User: The target is the META domain-containing protein from Bdellovibrio bacteriovorus.

Target sequence: MKFAKSLLVLTVLAGAVTAQAQIESALEVPVSADKMEMTTSKLNGGSFLRFNTGGGQSFSLKCHQGFGDTKLMVFLKGSMMSTQLSSPVENMETCVQHLSGIQEQVNAGAGKVRIEIRHDHTLGVAAIR

Starting nanobody, numbered sequentially like the target: EVQLVESGGGLVQAGGSLRLSCAASGFTGRPYTAYWYRQAPGKEREWVAAIFDDGDTFYADSVKGRFTISRDNSKNTVYLQMNSLKPEDTAVYYCNVEPKVGEYESDDYWGQGTQVTVSS

Folding the sequences together gives this model.
């Protein structure tokens, strides 16, 4: 299945047309199903995906319910530094469904997660080949 | 049920230190990830630090090198050691915990907070 169709579906912006957002940069993080862990939310399953590769490196996606907003948080740890990114999402249910979709794609053989960082400070997050 | 009680806040001069504690009852023997957040007057609550169940730690850029998150599993207590405090660190500090396995309710995992005030 071509990933381009999934990118439009996997955009975490609720109702927003992401084709108008300019991409500033992108990161691709290697992942695999055997290193994937998931924490289940009472609401819809899946609020936290974590990939722990050993050697002090890890990658995590978290749906976070704040005061009146919901955010997708990204935690990246490399050997020398760590980085945290976040993006607003419409609501917790949409965010949890998005993480569940990523989990399904990784279980089906996707080997990377692509994180697009946009000029409007939103993120596109999708599992790819 | 899960209960989170923050403590250790107070008034401190710029350059000073405080250690915050978060007692996380209801998590006996269960692995969890813990977070510290803060909210300054008139601002959105912002993430400060995280410690994952495997011990990995993460920090916001504004606090890297000054703050240290840690955990004592025997006491189910999470700590935030805050050094070299600045007036912009003034906020109510909240802990939040997320169990690795089991029920998760985001609305019930916030404590009342503890006030930190840094005077210049």
């Amino acid at each position: 299945m071509k990933f381009a169709k999934s990118l439009l579906v996997l955009t975490v912006l609720a109702g927003a047309v992401t084709a108008q957002a300019q991409i500033e940069s992108a990161l691709e993080v290697p992942v695999s199903a055997d290193k994937m862990e998931m924490t289940t939310s009472k609401l819809n399953g899946g609020s936290f995906l974590r990939f722990n590769t050993g050697g002090g490196q890890s990658f995590s996606l978290k749906c976070h319910q704040g005061f009146g907003d919901t955010k997708l948080m990204v935690f990246l740890k490399g050997s020398m530094m760590s980085t945290q990114l976040s993006s607003p999402v419409e609501n917790m249910e949409t965010c949890v469904q998005h993480l569940s979709g990523i989990q399904e794609q990784v279980n089906a053989g996707a080997g990377k997660v692509r994180i697009e960082i946009r000029h409007d400070h939103t993120l596109g997050v999708a599992a790819i080949r | 049920e899960v209960q989170l009680v923050e403590s250790g806040g107070g008034l401190v001069q710029a350059g000073g230190s405080l250690r915050l504690s978060c007692a996380a009852s209801g998590f006996t023997g269960r692995p969890y990830t813990a977070y510290w957040y803060r909210q300054a007057p008139g601002k959105e609550r912002e993430w400060v630090a995280a410690i994952f169940d495997d011990g990995d730690t993460f920090y916001a850029d504004s606090v890297k090198g000054r703050f240290t998150i840690s955990r004592d599993n025997s006491k189910n207590t999470v700590y935030l050691q805050m050094n070299s405090l600045k007036p912009e660190d003034t906020a109510v500090y909240y802990c939040n915990v997320e169990p690795k396995v089991g029920e998760y309710e985001s609305d019930d995992y916030w404590g009342q907070g503890t006030q930190v005030t840094v005077s210049s």

All structures and outcomes here are computed predictions, judged at the interface, not measurements.

What does T33N do in the binder's CDR1?

Expert: T33 has no lasting contact with the target. The substitution is a predicted gain and becomes the current lead. N33 rests against target F48, so its slightly longer side chain probably reaches a surface that threonine misses.

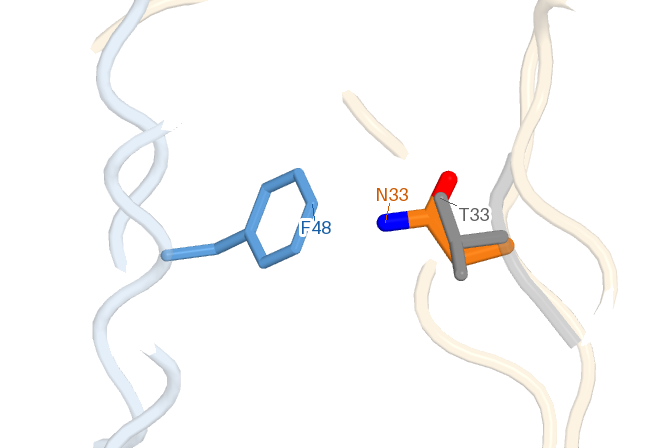
T33N beside target F48, with the old side chain gray, the new one orange and the target blue. Each close-up shows one of several predicted models, with close polar atoms joined by dashes; the text counts only contacts that most of the models share.

User: What about F52V in CDR2?

Expert: F52 nestles among target F48, R50, S60 and F75. The valine variant is predicted to bind far more weakly and is dropped. It cannot be placed reliably on the target, but a small branched side chain presumably fails to cover the patch that the ring spans.

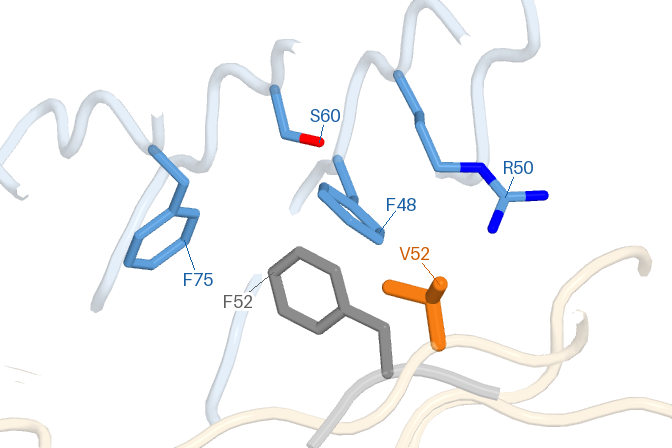
F52V with target F48, R50, S60 and F75.

User: And Y35A in CDR1?

Expert: Y35 lies against target K62 and F75. Alanine brings a large predicted loss, so tyrosine stays. No dependable binding arrangement emerges, plausibly because a methyl group leaves a gap beside the lysine's hydrocarbon stem and the phenylalanine ring.

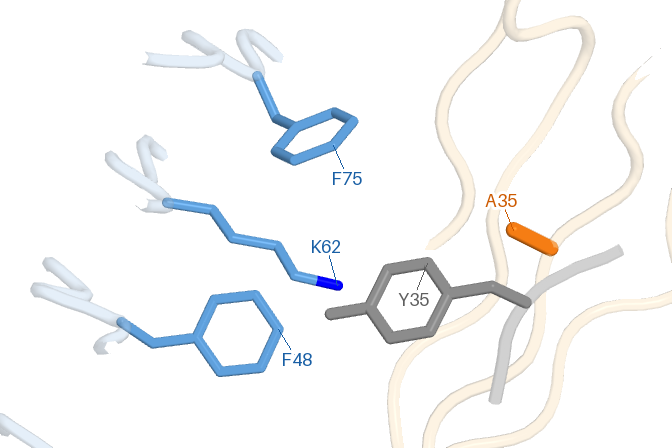
Y35A with target F48, K62 and F75.

User: How does S106Y in CDR3 fare?

Expert: S106 makes no consistent target contact. The substitution is predicted to destabilize the complex greatly and is not kept. Y106 meets target T39 and forms a backbone hydrogen bond with S41, but binder F52 loses its packing against target F48. Accommodating the new ring may shift the binder off a more valuable contact.

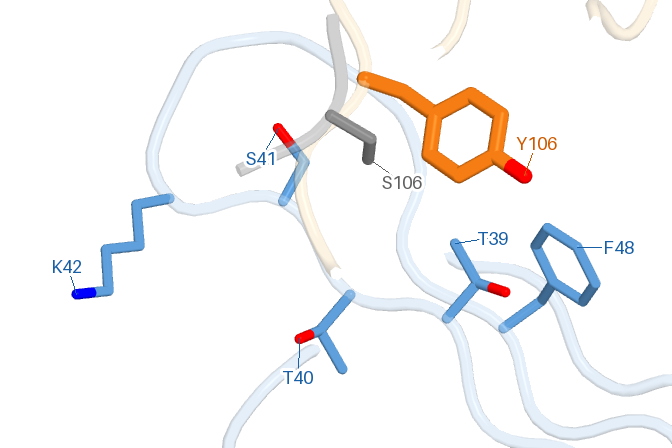
S106Y with target T39, T40, S41, K42 and F48.

User: What happens with Y104R/S106R, both in CDR3?

Expert: Y104 only grazes target T40, and S106 is unengaged. The pair is predicted to bind more tightly, making T33N/Y104R/S106R the current lead. R104 merely brushes target K42, and R106 finds no regular partner.

Elsewhere, binder Y32 gains a hydrogen bond to target E37 and packing against T39 and F48. Binder D53 no longer sits near the like-charged E37, though binder D56 loses packing against target R50. The benefit may therefore be indirect, and neither arginine can be credited alone.

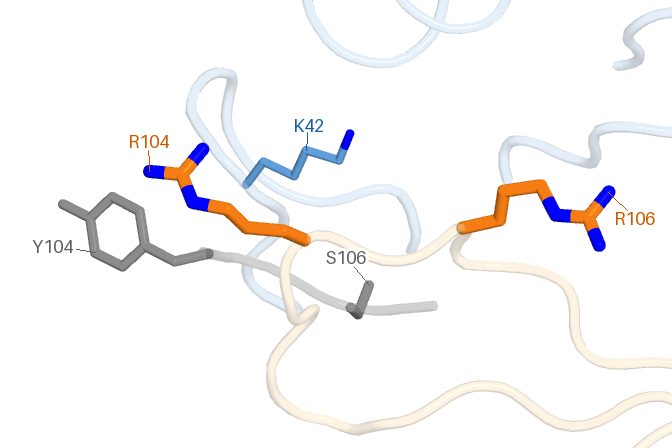
Y104R/S106R with target K42, the old binder overlaid on the new pose.

User: What does D107K do in CDR3?

Expert: D107 hydrogen-bonds to target S47. With lysine the nanobody is much less likely to bind, by the model, and the current lead stands. K107 just skims target L43, binder K100 and G102 lose their backbone hydrogen bonds to target T40, and binder Y32 leaves target T39. The aspartate probably helps hold CDR3 against this target loop.

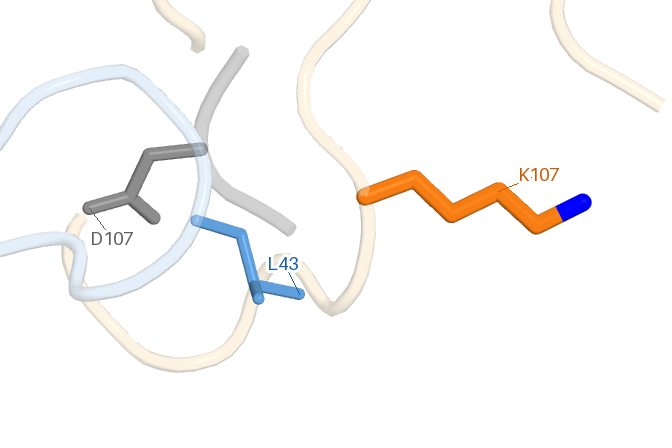
D107K with target L43, the old binder overlaid on the new pose.

User: And D107H?

Expert: This trial replaces the same aspartate bonded to target S47. It is also a large predicted loss, so D107 remains. Histidine leans on target N44, but the backbone bonds from binder K100 and G102 to target T40 vanish again. Since histidine is mostly neutral, losing the short hydrogen-bond acceptor explains both trials better than adding positive charge does.

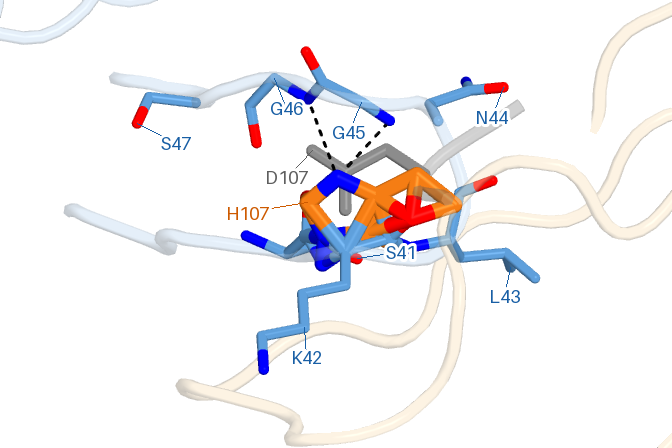
D107H with the target stretch from S41 to S47.

User: What about A50L/D108T?

Expert: A50 in CDR2 lightly contacts target F75, while D108 in CDR3 has no stable target partner. The pair is predicted to bind much more weakly and is discarded. No trustworthy pose results. Leucine might crowd the packing around target F75, but the contacts cannot show which substitution is responsible.

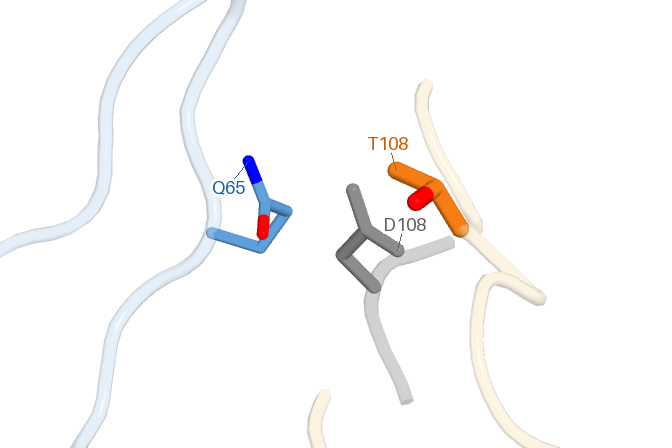
D108T with target Q65, the variant overlaid on the earlier design's pose.

User: How does F58L in CDR2 do?

Expert: F58 lies across target F75, L76, K77 and S82. Leucine is predicted to destabilize the complex severely, so the current lead is unchanged. The variant's placement is uncertain. Leucine is still hydrophobic, which suggests that these target strands favor a broad, flat ring.

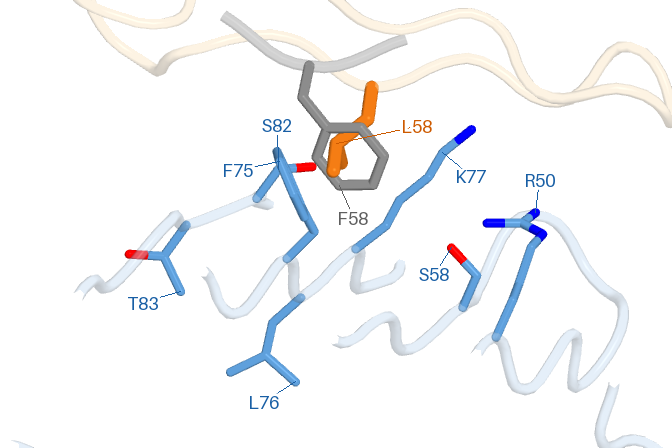
F58L with target residues including F75, L76, K77 and S82.

User: And G102S in CDR3?

Expert: The backbone of G102 hydrogen-bonds to that of target T40. Serine is predicted to stabilize the complex and joins the current lead. S102 keeps that bond and also pairs with the backbone of target K42, although binder Y32 loses its contacts with target E37, T39 and F48, and binder D53 is near E37 again. Serine is less flexible than glycine and may settle CDR3 into a shape suited to backbone pairing.

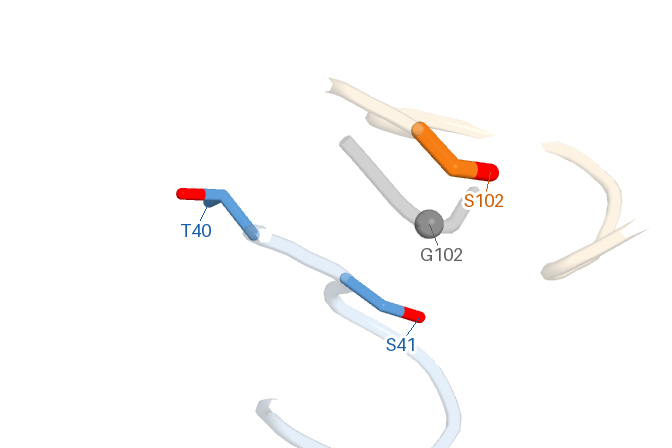
G102S with target T40 and S41.

User: What does D54T do in CDR2?

Expert: D54 forms a salt bridge with target R50 and a hydrogen bond with N52. Threonine gives a large predicted loss and is set aside. T54 hardly reaches R50. Binder D53 takes up a salt bridge with that arginine, but binder D56 loses its own, and F52 stops packing there. The aspartate at 54 may position target R50 for its neighbors.

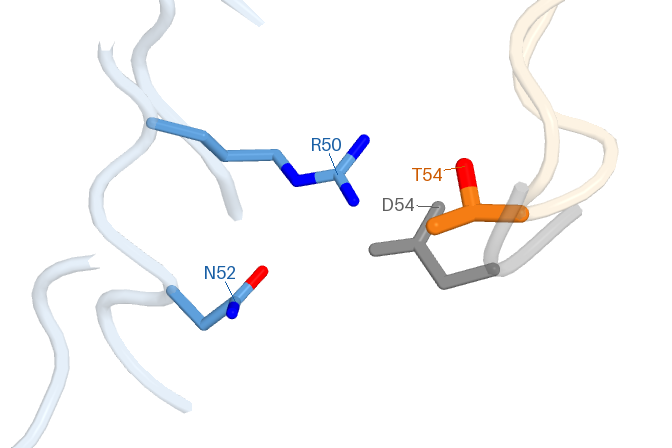
D54T with target R50 and N52.

User: What about D54Y?

Expert: The starting point is again the aspartate linked to target R50 and N52. By the model, this variant is far less likely to bind, so it is not carried forward. Y54 rests on target N52, and target R50 pairs with binder N33 and D53 while losing its F52 packing and D56 salt bridge. Binder T57 also loses its backbone bond to target K77. Extra bulk seems no substitute for the original charge network.

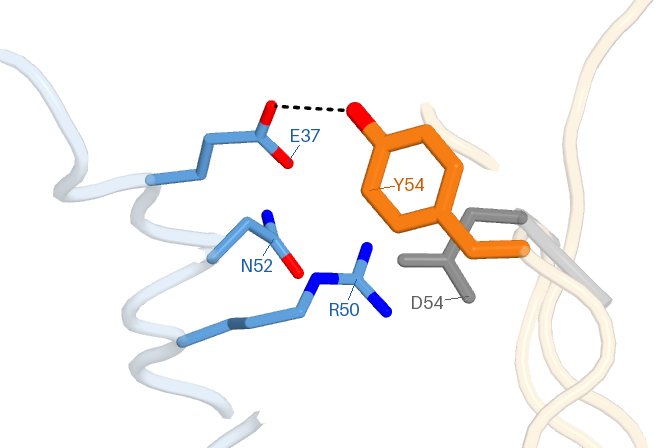
D54Y with target E37, R50 and N52.

User: How does F58I fare?

Expert: The F58 ring covers target F75, L76, K77 and S82. With isoleucine the nanobody is predicted to bind far more weakly, and phenylalanine stays. I58 still reaches F75 and S82 but misses L76 and K77. New contacts from binder Y35 to target F75 and binder K64 to target S82 apparently do not compensate. As with leucine, the ring's reach is probably what is missing.

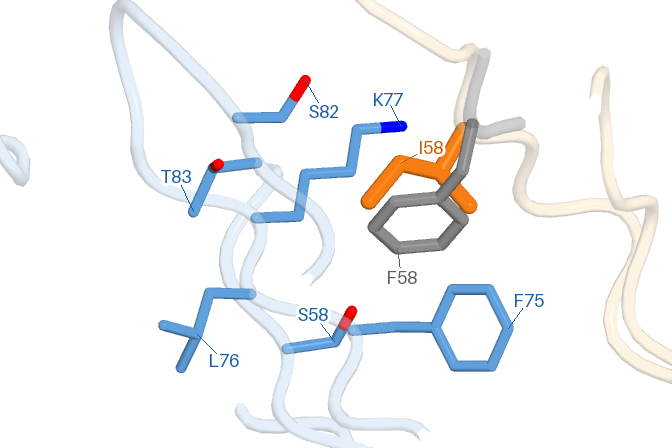
F58I with target residues including F75, L76, K77 and S82.

User: And D54E?

Expert: D54 engages target R50 and N52, and glutamate carries the same charge one carbon farther out. The predicted loss is large, so D54 is retained. E54 still forms a salt bridge with R50, but lacks the N52 hydrogen bond and approaches the negative target E37. Binder F52 loses its packing against R50, as in the other trials at 54, and binder T57 loses its bond to target K77. Length appears to matter along with charge.

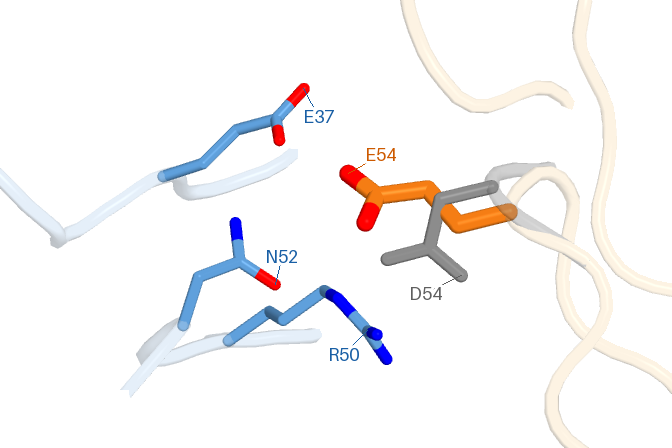
D54E with target E37, R50 and N52.

User: What happens with T57L/E105P?

Expert: T57 in CDR2 has a backbone hydrogen bond with target K77, and E105 in CDR3 grazes target L43. Together the substitutions are predicted to destabilize the complex greatly, and neither is kept. L57 has no persistent contact, and P105 only brushes target S41. The lost bond or proline's constraint on CDR3 could be responsible, but this trial cannot separate them.

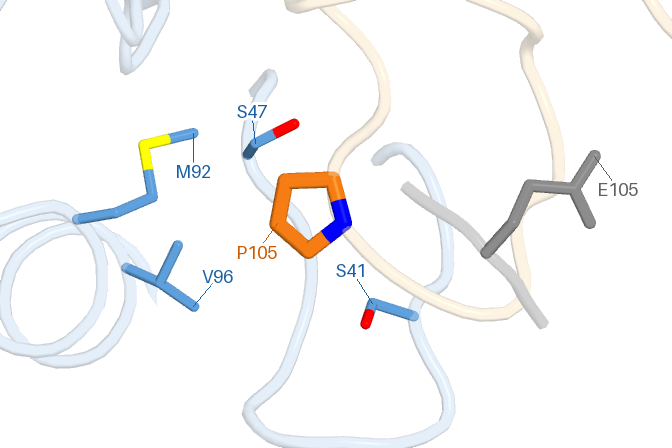
E105P with target S41, S47, M92 and V96, the old binder overlaid on the new pose.

User: Which design is best overall?

Expert: T33N/G102S/Y104R/S106R, which has a confidently modelled interface and is predicted to bind far more tightly than the starting nanobody.

Final sequence: EVQLVESGGGLVQAGGSLRLSCAASGFTGRPYNAYWYRQAPGKEREWVAAIFDDGDTFYADSVKGRFTISRDNSKNTVYLQMNSLKPEDTAVYYCNVEPKVSERERDDYWGQGTQVTVSS

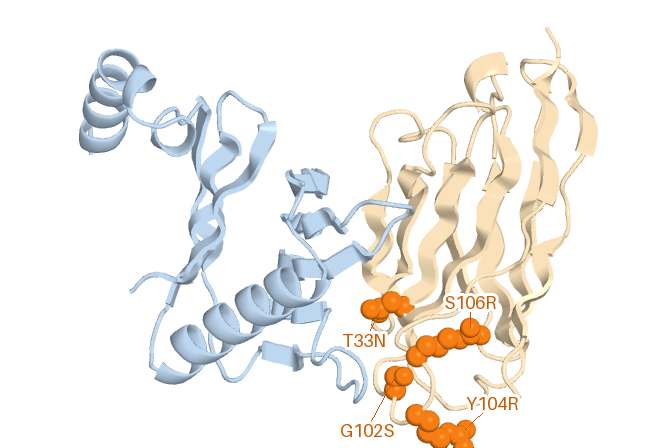
The final complex, with the target pale blue, the binder pale orange and the substituted side chains as orange spheres.

User: What does this target want from a binder?

Expert: The predictions favor aromatic side chains at binder positions 35, 52 and 58, covering the target strands around F48, K62, F75 and K77, with asparagine at 33 adding contact. Framework Y37, W47 and W110 also pack there, though no trial tests them.

They also favor aspartate at binder 54 for target R50 and N52, beside the untested D56, which bridges target R50 and K77. In CDR3, they favor serine at 102 and backbone pairing with target T40 and K42, supported by D107, which bonds to target S41 and N44 in the final design. The arginines at 104 and 106 are supported only as a pair.

The predictions argue against trading the tested rings for smaller aliphatic side chains, replacing D54 even with glutamate, putting lysine or histidine at 107, or placing tyrosine at 106. They also disfavor the pairs A50L/D108T and T57L/E105P.